Target, an Ig-like domain-containing protein from Streptomyces: MLLLLELAAHTLTDLVVWVGGKALDRSLSARRVAAFRRGETVRLRCRYRLGAQAPAMRRGTLALSRSGAELRPGGGSAGVRLAGPVSAVSGGGRGGTSLSCTAVPEGGGGTPVEVLLTTWDVELVRLVAGTVSGRR

Starting nanobody, numbered sequentially along the chain: QVQLVESGGGLVQAGGSLRLSCAASGSISRIEFGGWYRQAPGKQRELVAAILGDTILKYADSVKGRFTLSRDNAKNTVYLQMNSLKPEDTAVYYCNVLADDDYWGQGTQVTVSS

The two are predicted to dock like this:
Amino acid sequence: MLLLLELAAHTLTDLVVWVGGKALDRSLSARRVAAFRRGETVRLRCRYRLGAQAPAMRRGTLALSRSGAELRPGGGSAGVRLAGPVSAVSGGGRGGTSLSCTAVPEGGGGTPVEVLLTTWDVELVRLVAGTVSGRR
Amino acid sequence: QVQLVESGGGLVQAGGSLRLSCAASGSISRIEFGGWYRQAPGKQRELVAAILGDTILKYADSVKGRFTLSRDNAKNTVYLQMNSLKPEDTAVYYCNVLADDDYWGQGTQVTVSS
């Protein structure tokens, strides 16, 4: 009986969070897309993993503007430019949309990076991909 | 000036199949995002399917299991395979791609008769 109650409670909580989160996600995403279209810099909280062998994602901020996309590791104001090509990571979705792209430091070269955005909104994801690719 | 060209639309009986194609009329860079949208008369446009790179982002719930979005990198083309078509799928289908620029097609009519 106790285990069944715990399973039921987890299931109900997950459903409420999932449904409410998608509606909030759509509303917030629409505001961000509109702000970007007005020429504003849009800042998105994210998690990221630099390199294929990194064990865990770290917190960061993705800054989007007409001049490009910049990944800023948590706690710092310095960032690295992101570049395409961009793809989604298959099977993601529990925490949002995970994108694969390249971090390009000054001086060239590139490091694979995976960026987890806390959104499932296709229009915002499309905007991010376009900005990262420099196709604006 | 470059335009997207949608093809493969038309009239089909319920239960039938169509394959939509979306390609540029001229040279564009490699497609990174591909999306199909549809709009039925008197309704708002809805997303049908989207792909980013080689990974599907989303299918609309109403088409899951029946429609397959794919791309051909060699031809720089995006496809929507539509199986088990229903009258409710009747709409104008629009292609959107993100490459060197943001391109939209003019739409192709899909009509599914009962």

All structures and binding effects here were computed, and only experiments could confirm them.

The first candidate, L57F with D100S, was predicted to bind worse than the starting design, which remained the template. L57 in CDR2 had grazed target A88, T97 and V125, while D100 in CDR3 had brushed target R135. The mutant could not be placed reliably, and such faint contacts did not reveal whether the added ring or the lost charge mattered.

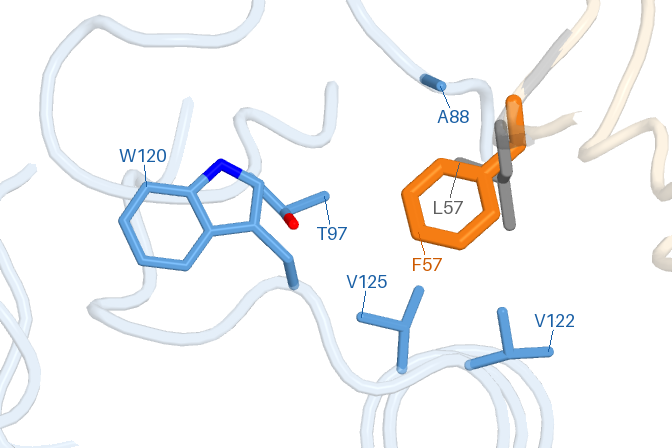
L57F near target A88, T97 and V125, with the old side chain gray, the new one orange and target residues blue. Dashes in these pictures mark polar contacts in a single prediction; the text counts only contacts that most of the models share.

Pairing F33W with N96Q also gave worse predicted binding. F33 in CDR1 had rested against target V122 and R126, and N96 in CDR3 had hydrogen-bonded to that same arginine. Both mutations enlarged side chains around R126 and may have crowded it, though no dependable pose emerged to show this.

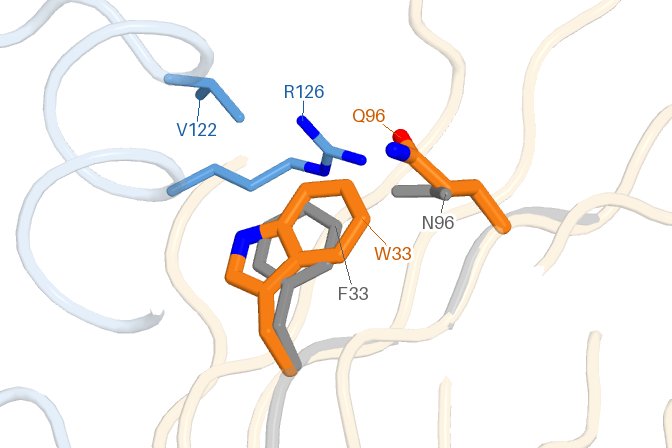
F33W and N96Q overlaid on the template's pose, with target V122 and R126.

E32M with F33W was predicted to bind better and became the template. E32 in CDR1 had touched target P85 and hydrogen-bonded to S133. Methionine gave up that bond but lay against target V86, A129 and S133, a largely nonpolar patch that plausibly suited it better than a carboxylate. W33 leaned on target R126, where a broad ring can cover the flat guanidinium group. Since tryptophan was tolerated here, N96Q became the likelier problem in the previous candidate.

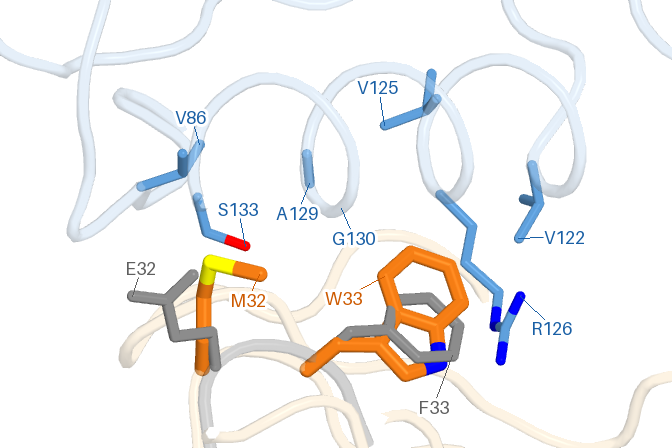
E32M and F33W with target V86, R126, A129 and S133.

Predicted binding was far worse with L52Y and N96D. L52 in CDR2 had nestled among target V86, S87, A88 and A129, its backbone hydrogen-bonded to that of A88. Tyrosine may have been too bulky to allow this pairing. Aspartate at 96 might have been expected to attract target R126, but the pair yielded no trustworthy pose in which to check.

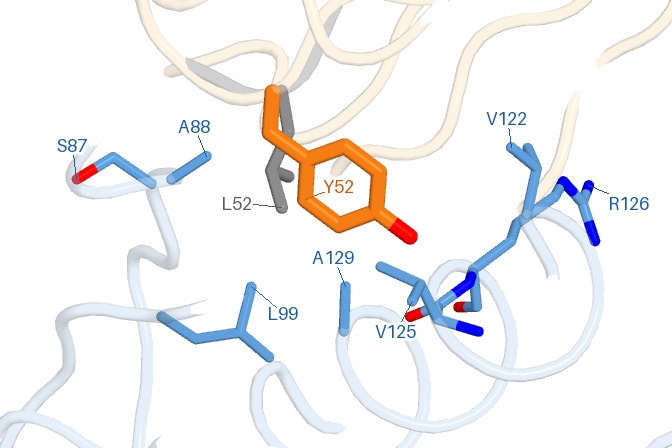
L52Y overlaid on the template's pose, near target S87, A88 and A129.

L52M with I56K was likewise predicted to bind far worse. Methionine replaced the branched leucine beside the target strand at A88 with a longer, more flexible chain, and lysine added a charge at a CDR2 position that had made no lasting target contact. The binding mode became uncertain, and either mutation could have unsettled the loop.

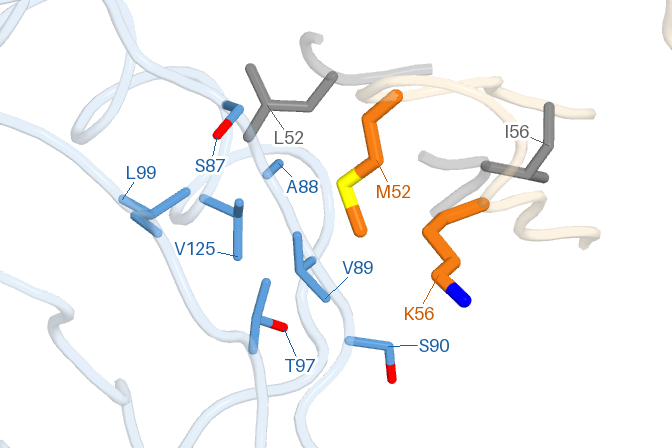
L52M and I56K near target S87, A88, V89 and S90.

The candidate carrying I56T and L98F was predicted to bind far worse. L98 in CDR3 had sat against target R126, where a rigid phenyl ring may not have fitted. Threonine made position 56, which lacked a stable contact, smaller and more polar. With no reliable pose, the cause stayed open.

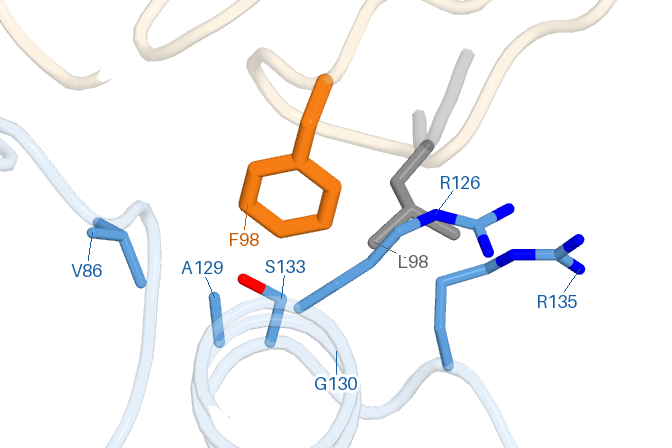
L98F near target R126, A129, S133 and R135.

Combining I56E and D101M led to far worse predicted binding and an unresolved pose. Neither I56 nor D101 in CDR3 had touched the target consistently, so contacts did not explain the result. Isoleucine may have helped to shape CDR2, or removing the aspartate may have weakened attraction to the arginine-rich target.

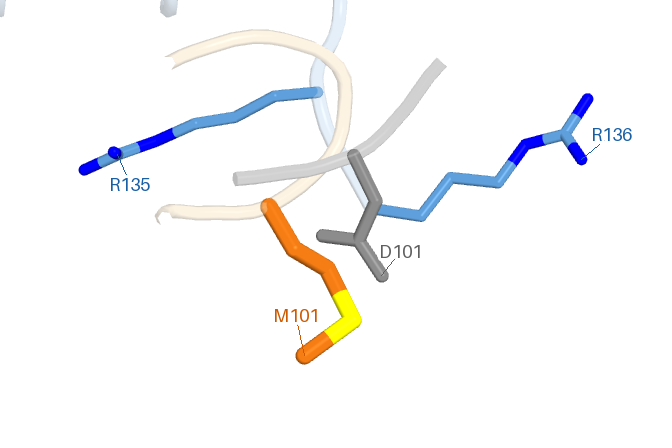
D101M overlaid on the template's pose, near target R135 and R136.

D100E with D102I was also predicted to bind far worse. The first mutation kept the charge of a residue that only skimmed target R135, whereas the second removed the CDR3 carboxylate that had formed a salt bridge with target R126. Losing that bridge seemed the more likely cause, although the mutant had no convincing placement.

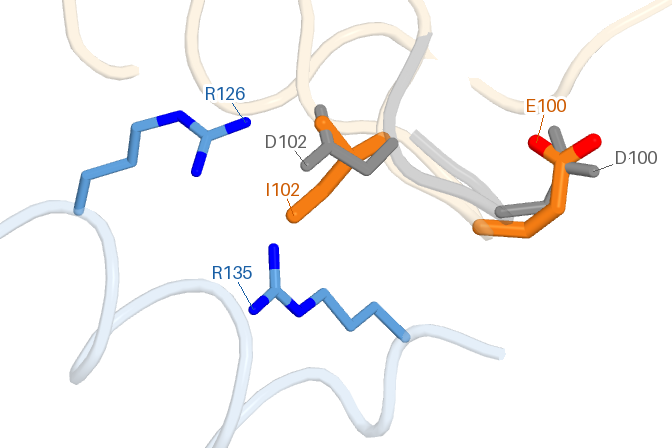
D100E and D102I overlaid on the template's pose, with target R126 and R135.

With T55V and K58E, both in CDR2, the nanobody was predicted to bind better, and both were carried forward. T55 had touched target A88 and hydrogen-bonded to its backbone; the similarly shaped valine kept the contact without the bond. K58 had lain against target V122 with its positive charge close to target R26. Glutamate retained the V122 contact and presumably relieved the repulsion, though its share of the gain was not isolated.

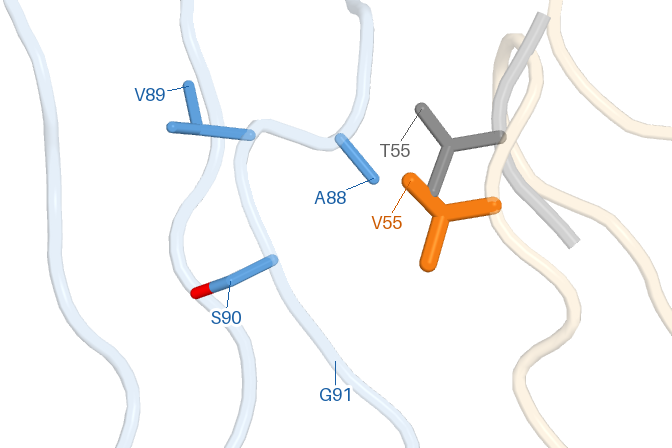
T55V beside target A88, V89, S90 and G91.

M32K with I56V was predicted to bind far worse than this new template. M32 had covered target P85, V86 and S133, and lysine would have brought a charge to that mostly nonpolar surface. Valine merely trimmed I56, which made glancing contact with target G91. No credible pose was found, and position 56 remained a suspect, since every candidate altering it had fared poorly.

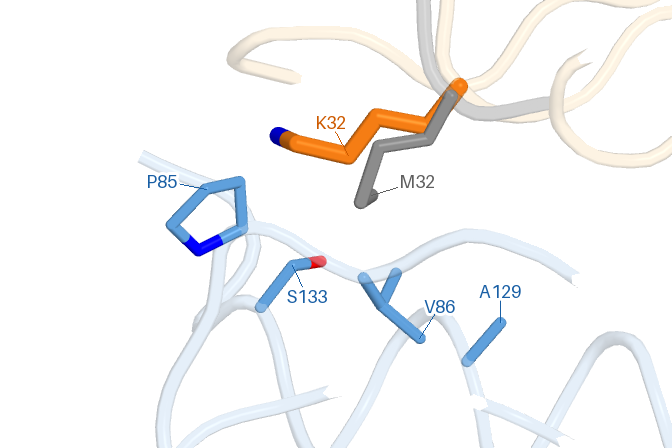
M32K near target P85, V86, A129 and S133.

S29D and G53S together were predicted to bind better, making this candidate the template. G53 in CDR2 had hardly reached target S87, but serine settled against it and hydrogen-bonded to the backbone of target A88. Position 29 in CDR1 had no persistent contact before or after. The serine offered the more visible explanation, although the added negative charge may also have helped against this basic target.

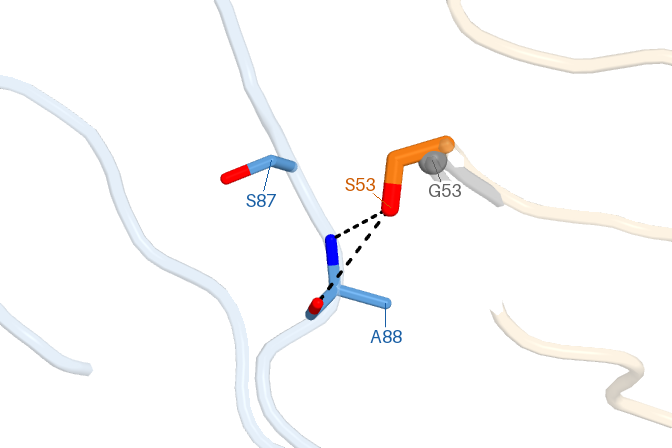
G53S with target S87 and A88.

The reversion V55T, combined with D101G, was predicted to bind worse. V55 had spanned target A88, S90 and G91, while threonine touched only A88 and regained its backbone hydrogen bond. Meanwhile, binder S53 lost its own bond to A88 and binder L57 left target G91. Position 101 stayed marginal to target R135. New contacts, a salt bridge from binder D29 to R135 and binder L52 against target S87, apparently did not compensate.

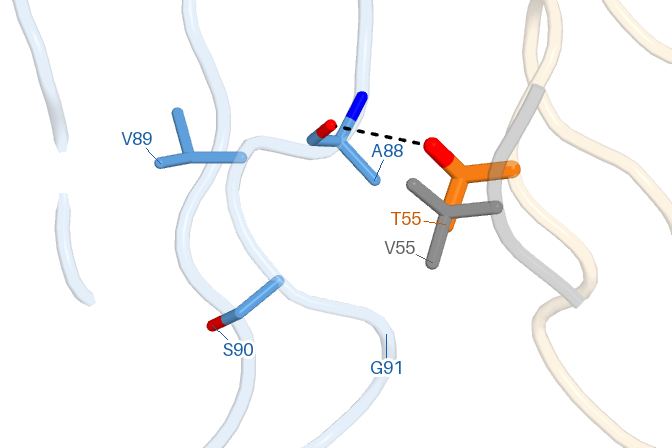
V55T beside target A88, S90 and G91.

For L57Q with A99W, the prediction was far worse binding. L57 had bridged target G91 and V122, a setting probably less suited to a polar amide. A99 in CDR3 had hydrogen-bonded through its backbone to target R135, and a large indole may have displaced that segment. The pose was too uncertain to distinguish these explanations.

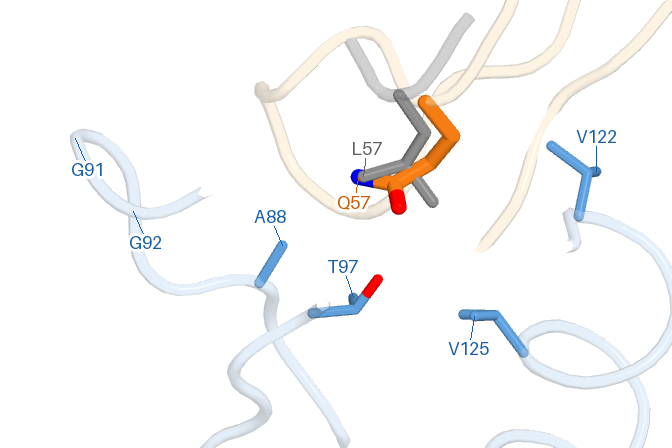
L57Q near target G91, V122 and V125.

M32L with S53W was predicted to bind worse. Leucine kept target V86 and A129 but, being shorter than methionine, no longer reached S133. Tryptophan lay over target S87 and A88 without serine's hydrogen bond, and binder L98 lost contact with target R126. The extra nonpolar bulk seemed a poor exchange for these interactions.

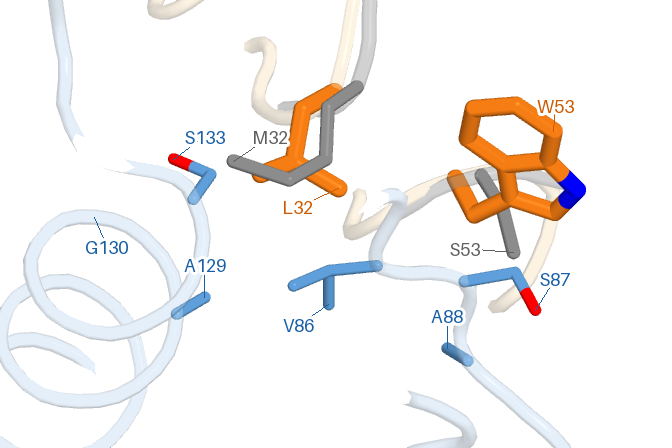
M32L and S53W with target V86, S87, A88, A129 and S133.

Worse binding was also predicted for S53G with A99Y. Glycine gave up the bond to target A88 and only grazed S87, while the backbone bond at binder position 99 moved from target R135 to S133. Binder L52 gained contacts with target V86 and S87, and binder D100 paired its backbone with that of R135. However, binder V55 lost target G91, and binder E58 lost a salt bridge that it had made with target R26 in the template. The CDR2 losses may have outweighed the gains.

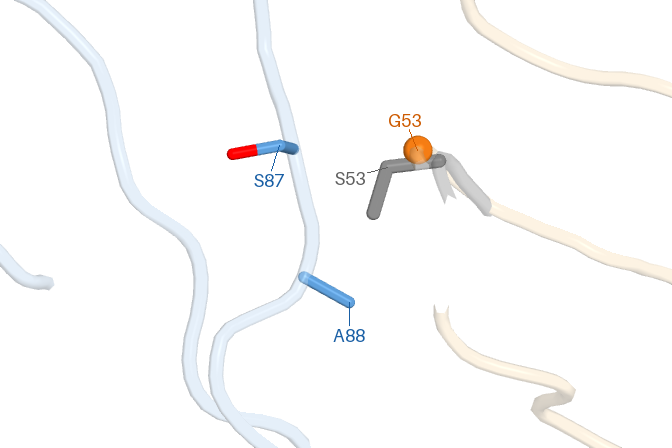
S53G with target S87 and A88.

Reverting both W33F and V55T gave a candidate predicted to bind worse. Phenylalanine met target V122 and R126 just as tryptophan had, although binder L98 lost R126. Threonine again bonded to the target A88 backbone and gave up S90 and G91, while binder S53 lost its bond and binder L57 lost G91. This repeated pattern suggested that T55 competed with S53 for A88.

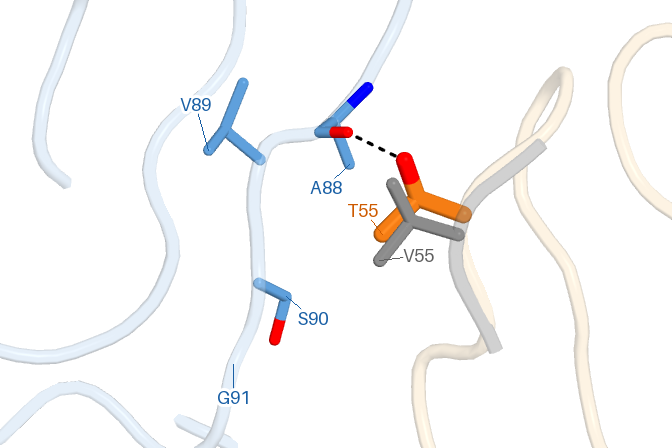
V55T beside target A88, V89, S90 and G91.

The best design carried S29D, E32M, F33W, G53S, T55V and K58E. It was predicted to bind far better than the start, with moderate confidence in the modelled interface.

Its sequence: QVQLVESGGGLVQAGGSLRLSCAASGSIDRIMWGGWYRQAPGKQRELVAAILSDVILEYADSVKGRFTLSRDNAKNTVYLQMNSLKPEDTAVYYCNVLADDDYWGQGTQVTVSS

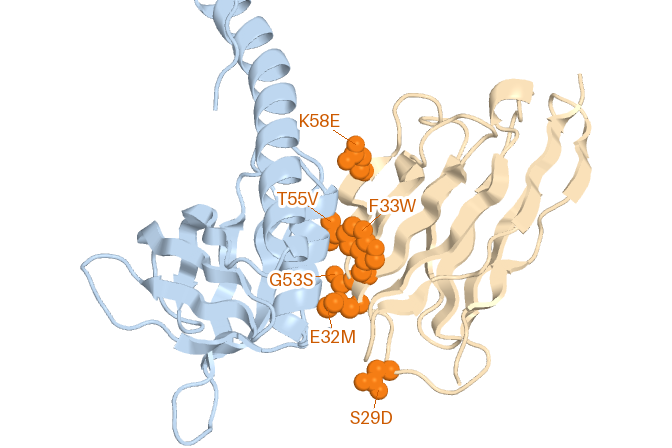
The final complex, with the target pale blue, the binder pale orange and side chains differing from the start as orange spheres.

Along the target strand and loop from S87 to G91, the predictions favored compact CDR2 side chains: leucine at 52 and 57, valine at 55, and serine at 53 bonding to the A88 backbone. On the target helix, they favored methionine at 32 over V86, A129 and S133, and tryptophan at 33 against V122 and R126, with N96 and L98 also engaging R126. Glutamate at 58 complemented target R26, and the CDR3 backbone at 99 and 100 held target R135. Framework Y37 and L47, never varied, met target E123 and V122.

Because mutations came in pairs, the cautions were tentative. The predictions argued against lysine at 32 or 58, threonine at 55, larger residues at 52 or 99, aromatic rings at 53, 57 or 98, and replacing I56, N96 or D102.